# Varying a minibinder against a Pyrococcus abyssi Sm-like protein

The target, a putative snRNP Sm-like protein from Pyrococcus abyssi: MAERPLDVIHRSLDKDVLVILKKGFEFRGRLIGYDIHLNVVLADAEMIQDGEVVKRYGKIVIRGDNVLAISPTEE

The starting design, a 72-residue minibinder: SKKPMKLVEILLKAVDDGEEIVYLALKDVPEDDDEELQATLEKVVKEARKFMLRQGLIKNPNLKLEATAKEV

Folding the sequences together gives this model.
Amino acid sequence: MAERPLDVIHRSLDKDVLVILKKGFEFRGRLIGYDIHLNVVLADAEMIQDGEVVKRYGKIVIRGDNVLAISPTEE
Amino acid sequence: SKKPMKLVEILLKAVDDGEEIVYLALKDVPEDDDEELQATLEKVVKEARKFMLRQGLIKNPNLKLEATAKEV
């Protein structure tokens, strides 16, 4: 079966990811949800600016159209 | 002629059963167009509620979402 784009995101569930948005916004957290529009839910999330954690969230949803990249930070 | 645009950070906060969840959207809107900004906020709130209900992140379909918007 051919791998679908959502299957790639699905493999990152329950793993730490880095989410990069426009204008230098970055978030690190555990991926706990997503939908077909690539909205993502991060648990234990940290907002990163200039290499520093500037804010923490228990759960944050990032609207899919803001996302430039999602990168696993685990193996 | 060019219409100047700005990037706005829209942050929605909800507390359901003692648990806080945040929803973040970055939207380009025209400068000095409060009507378009308000329309964008309303659309984002509606979409965010729908997503959070579908994902089981909130249970109350009438839960108040506290919205803030700021230029970035």
């Amino acid at each position: 079966m051919a791998e679908r784009p959502l299957d790639v995101i699905h493999r990152s569930l329950d793993k730490d990811v880095l989410v990069i948005l426009k204008k230098g916004f970055e978030f690190r957290g555990r991926l706990i949800g997503y939908d077909i529009h690539l909205n993502v839910v991060l648990a234990d999330a940290e907002m990163i600016q200039d290499g520093e954690v500037v804010k923490r969230y228990g759960k944050i949803v990032i609207r899919g159209d803001n996302v430039l990249a999602i990168s696993p930070t685990e193996e | 002629s060019k219409k100047p645009m700005k990037l706005v950070e829209i942050l929605l906060k909800a507390v359901d059963d003692g648990e806080e969840i945040v929803y973040l959207a970055l939207k380009d809107v025209p400068e000095d167009d409060d009507e378009e900004l308000q329309a964008t906020l309303e659309k984002v709130v509606k979409e965010a509620r729908k997503f959070m209900l579908r994902q089981g992140l909130i249970k109350n379909p009438n839960l108040k979402l506290e919205a803030t918007a700021k230029e970035v």

The site centred on a target strand edge, where K59, V61 and R63 formed backbone hydrogen bonds with the binder's second strand. That binder strand also reached target L21, F25 and F27, while the binder's first helix lay against target D35, N39 and V41. All structures and outcomes here came from computational prediction, not laboratory measurement.

## E47Y and L57A

Binder E47, in the helix, formed a salt bridge with target R63, and binder L57, in a loop, rested on target V41. With tyrosine and alanine in their places, predicted binding was far weaker than for the start.

The binder could not be placed reliably, so there were no new contacts to interpret. Losing the charge pair, the hydrophobic contact or both may have been responsible.

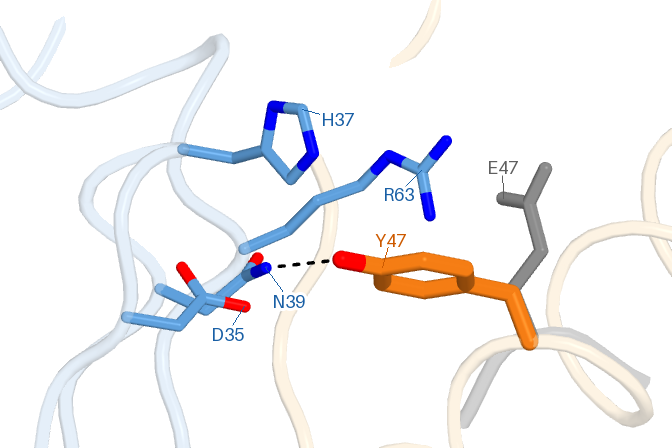
Binder E47Y near target D35, H37, N39 and R63, with the old side chain gray, the new one orange and target residues blue. These views use one predicted model apiece and draw its polar contacts as dashes; some don't hold up in repeat predictions, and the text doesn't count them.

## E20Q and L57S

This design put serine in place of the leucine on target V41, and glutamine in place of binder E20, a second-strand residue that grazed target K59. It was predicted to bind far more weakly than the start.

Binder Q20 remained marginal, and S57 only brushed target V41, K59 and V61. The helix gained some packing, but binder L26 lost its hydrogen bond to target N66. Both designs lacking L57 fared badly, suggesting that this patch suited a large hydrophobic side chain, though neither changed it alone.

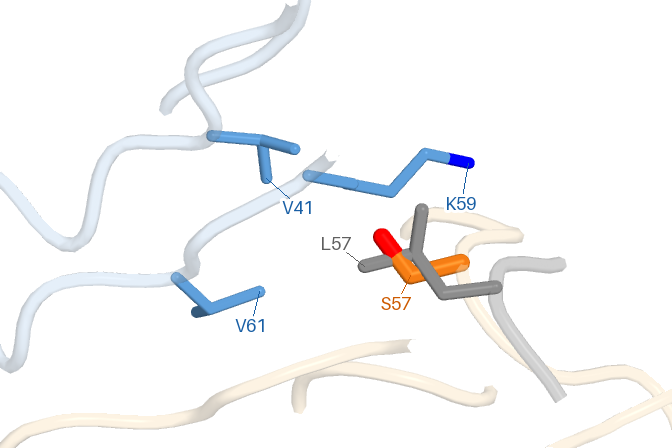
Binder L57S with target V41, K59 and V61.

## V22Q and R54N

Binder V22, on the second strand, lay against target Y57 and I60, while binder R54, in the helix, paired with target D35. Changing them to glutamine and asparagine left predicted binding about level with the start, which remained the best design so far.

Binder Q22 kept the strand pairing and added a hydrogen bond to the backbone of target Y57, whereas binder N54 found no lasting partner. Both changes may have been tolerated, or their effects may have cancelled.

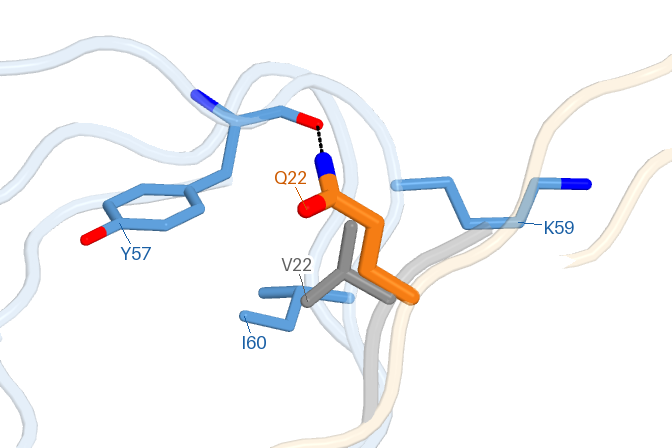
Binder V22Q beside target Y57, K59 and I60.

## A25T and L26F

Two second-strand residues grew: A25, which touched target R63, and L26, which nestled among target L21, K22, F25 and N66. Predicted binding fell far below that of the start.

Binder T25 gained a hydrogen bond to target N66, but binder F26 no longer packed against target L21 or K22. The ring may have fitted poorly, or the branched threonine may have disturbed the strand.

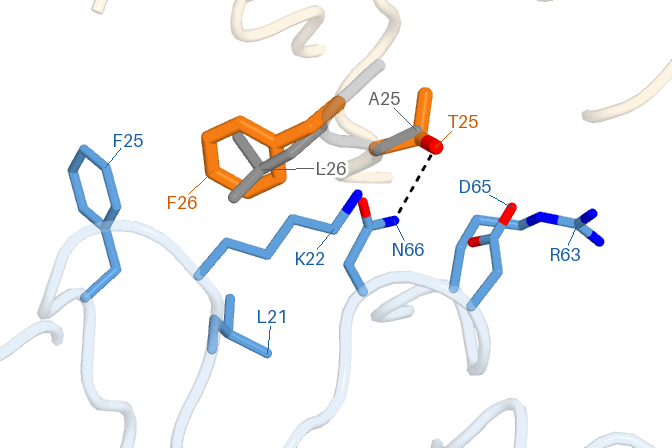
Binder A25T and L26F among target L21, K22, F25, R63, D65 and N66.

## L24I and E71D

Binder L24 touched target F27 and made backbone hydrogen bonds with target V61 and R63. Binder E71, on the third strand, had no stable contact. With isoleucine and aspartate there, predicted binding was essentially unchanged, and the start was retained.

Binder I24 preserved those contacts and also reached target I60 and I62. This hydrophobic surface appeared to accept either isomer, although the extra contacts brought no evident benefit.

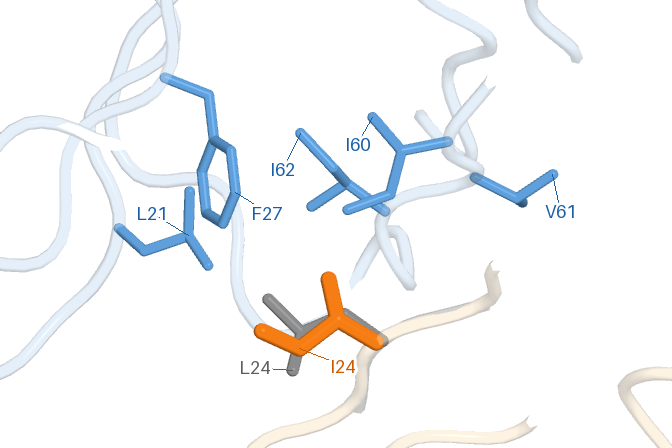
Binder L24I with target L21, F27, I60, V61 and I62.

## L7M and D16E

Both changes lay on the binder's first strand, where L7 touched target K23 and D16 had no steady partner. Predicted binding became slightly stronger, making this the best design so far, and both were carried forward.

Binder M7 still touched target K23, binder E16 stayed unengaged, and the salt bridge from binder D28 to target K22 disappeared. The contacts did not explain the small gain.

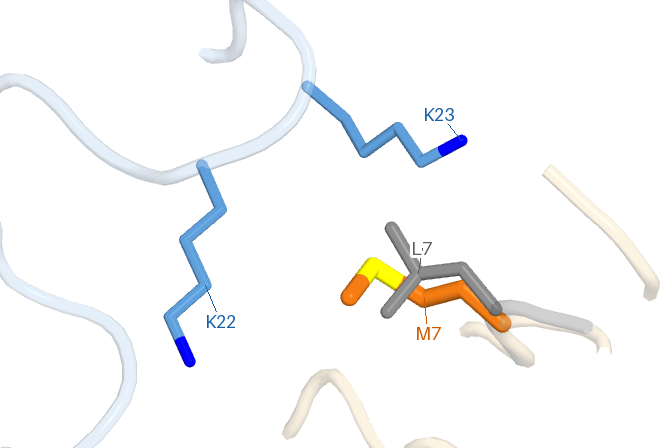
Binder L7M next to target K22 and K23.

## Y23L and V72Q

In the best design so far, binder Y23 lay across target V61 and R63 and hydrogen-bonded to the latter. Binder V72, at the chain's end, touched target F25. Substituting leucine and glutamine made predicted binding far weaker.

Binder L23 kept the packing without the hydrogen bond, and Q72 scarcely reached target F25. Binder L24 also traded its backbone bond with target R63 for one with N66. Altered strand pairing could have contributed, alongside the lost side-chain contacts.

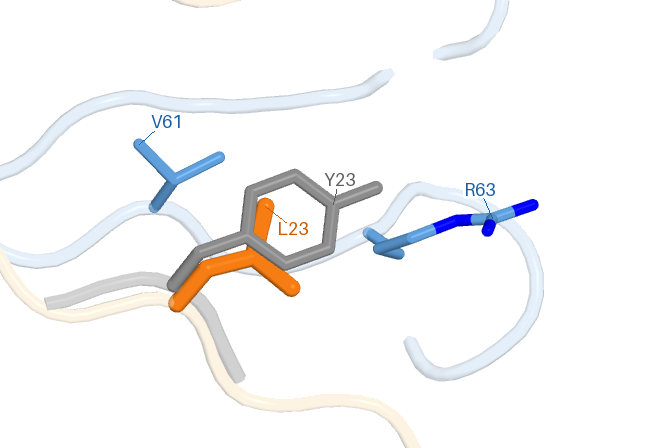
Binder Y23L with target V61 and R63.

## K2G and E47D

Binder K2, in a loop without steady target contact, became glycine. Binder E47, the helix's partner for target R63, was shortened to aspartate. The result was stronger predicted binding, and both changes were kept.

Binder D47 retained the salt bridge and also packed against target R63. Elsewhere, binder M7 gained contact with target K22, and binder L26 with target L21. The shorter acid may have seated the helix more snugly, but its effect was not separated from that of K2G.

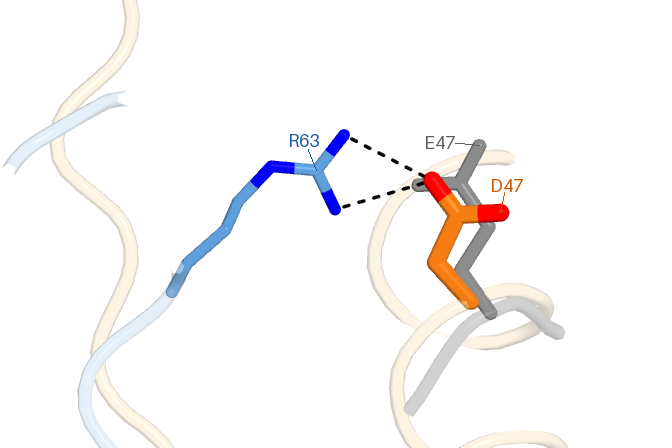
Binder E47D beside target R63.

## E9M, I21V and Q55M

Binder E9, on the first strand, grazed target F25, and binder I21, on the second, leaned on target K59. In the helix, Q55 skimmed target G33, Y34 and D35. With methionine, valine and methionine respectively, the design was predicted to bind slightly more strongly and became the best so far.

Binder M9 packed against target F25 and M47, binder V21 stayed on target K59, and binder M55 settled on target G33. Binder R54 also regained its salt bridge with target D35. Flexible nonpolar side chains plausibly suited these margins, though no single change could be credited.

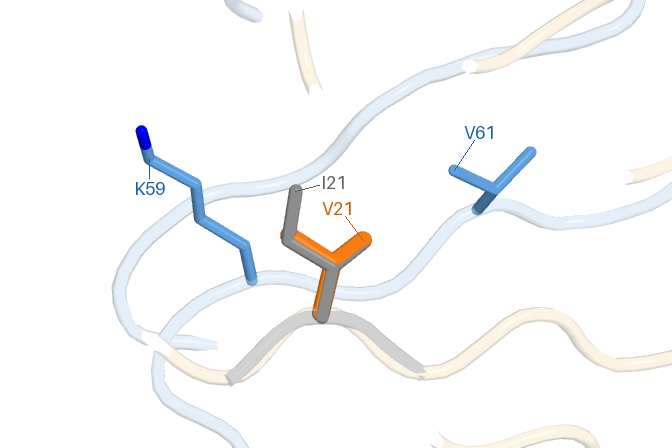
Binder I21V with target K59 and V61.

## V21I and A25V

This design restored isoleucine at binder position 21, beside target K59, and enlarged binder A25, beside target R63. Predicted binding was weaker than for the best design so far.

Both new residues kept those partners, but binder Y23 lost its packing and hydrogen bond with target R63. One possible reading was that the bulkier V25 nudged the arginine away from the tyrosine.

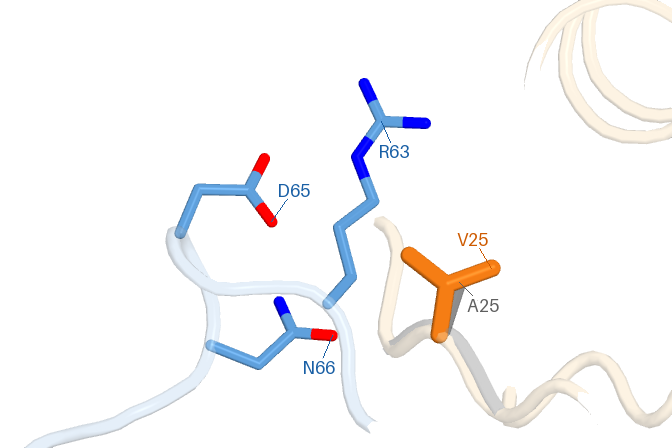
Binder A25V near target R63, D65 and N66.

## L24I, K27F and V72Q

Binder L24 touched target F27 and I60, and binder V72 touched target F25. On the second strand, binder K27 paired with target D65 but sat near the like charge of target R63. Changing all three made little difference to predicted binding, and none was kept.

Binder I24 added contact with target Y57, binder F27 lay against target R63, and binder Q72 this time stayed on target F25. Removing the lysine gave up both an attraction and a repulsion, which may have balanced.

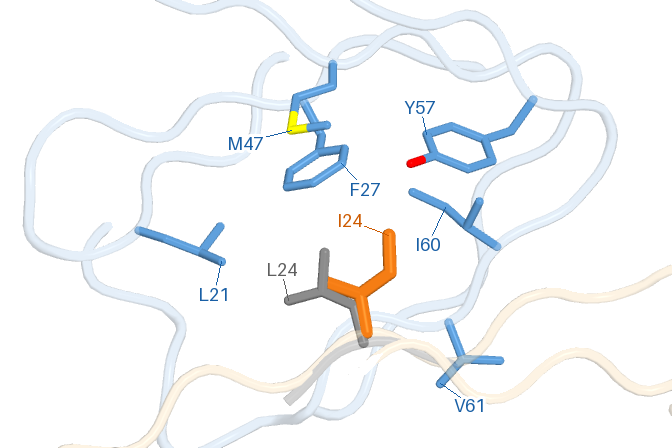
Binder L24I among target L21, F27, M47, Y57, I60 and V61.

## Y23V and L24I

These neighbours faced opposite sides of the binder's second strand: Y23 toward target V61 and R63, and L24 toward target F27 and I60. With valine and isoleucine, predicted binding was far weaker than for the best design so far.

Both positions kept their packing partners, but binder V23 could not supply the tyrosine's hydrogen bond to target R63. Since L24I had appeared in two neutral designs, losing the tyrosine seemed the likelier cause, although it was not tested alone.

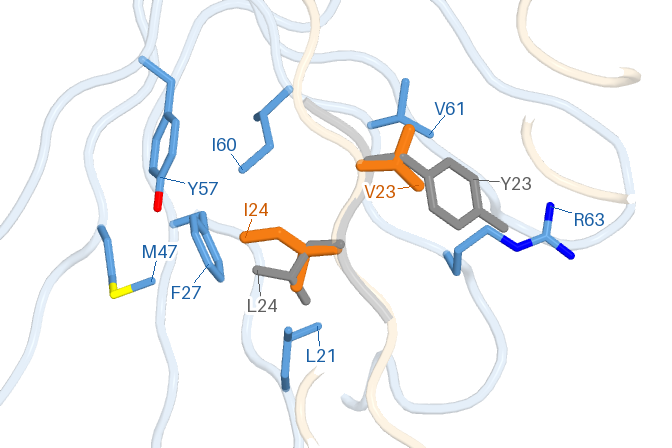
Binder Y23V and L24I with target residues including F27, I60, V61 and R63.

## A25V, L65M and V72Q

Binder A25 touched target R63, binder V72 touched target F25, and the binder's loop residue L65 had no lasting contact. Replacing them with valine, glutamine and methionine, respectively, weakened predicted binding.

Binder M65 remained unengaged, and Q72 made only glancing contact with target F25. Binder V25 stayed against target R63, and binder Y23 again lost its hold on that arginine. The repetition supported the idea of crowding at position 25.

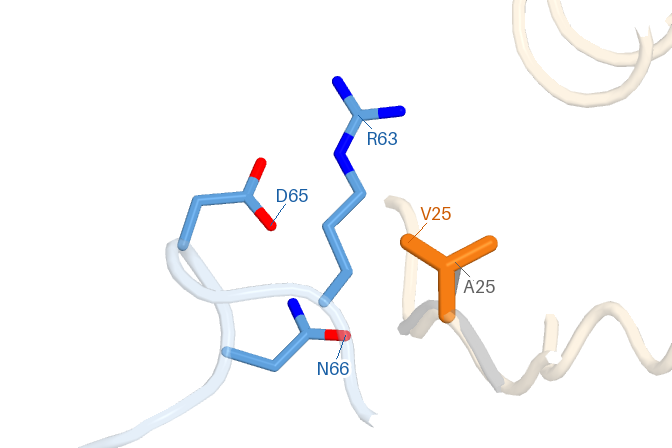
Binder A25V with target R63, D65 and N66.

## E20Q and L26M

Binder E20, at the fringe of target K59, became glutamine, and binder L26, among target L21, K22, F25 and N66, became methionine. Predicted binding held about steady, so the best design so far stood.

Binder M26 kept all of leucine's partners and added target K23, while binder Q20 remained peripheral. A flexible chain apparently fitted where the rigid phenylalanine had lost contacts.

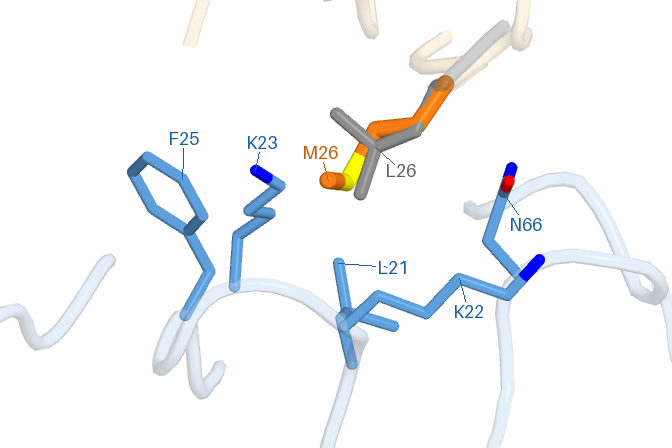
Binder L26M among target L21, K22, K23, F25 and N66.

## The final design

The best design overall carried K2G, L7M, E9M, D16E, I21V, E47D and Q55M. Its interface was confidently modelled, and its predicted binding was far stronger than that of the start.

Its sequence: SGKPMKMVMILLKAVEDGEEVVYLALKDVPEDDDEELQATLEKVVKDARKFMLRMGLIKNPNLKLEATAKEV

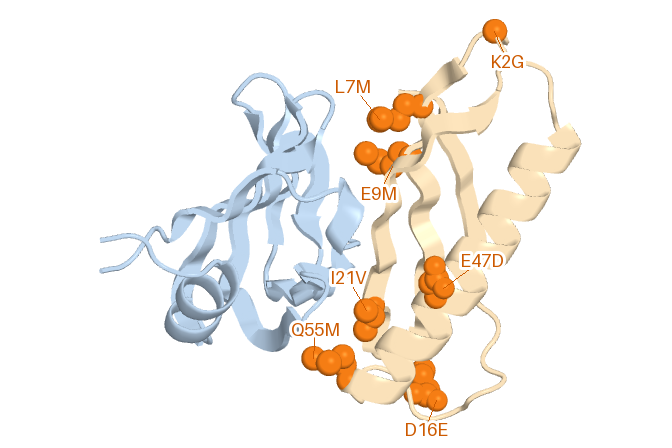
The final complex, with the target pale blue, the binder pale orange and side chains that differ from the start as orange spheres.

## What the predictions favored

The predictions favored a binder strand paired through positions 22 and 24 with the backbone of target K59, V61 and R63. Aliphatic side chains suited its face toward target L21, F25, F27 and I60: leucine or isoleucine at binder position 24, and leucine or methionine at 26.

Around target R63, the preferred binder arrangement was a hydrogen-bonding tyrosine at 23, a small alanine at 25 and an acid at 47, aspartate in the best design. Binder F51 and L57 covered target V41, while methionines at binder positions 7, 9 and 55 accompanied slight gains at the margins.

The predictions argued against aliphatic replacements for binder Y23, branched residues at 25, phenylalanine at 26, tyrosine at 47 and small residues at 57. Because every design combined changes, these preferences remained inferences about the individual positions.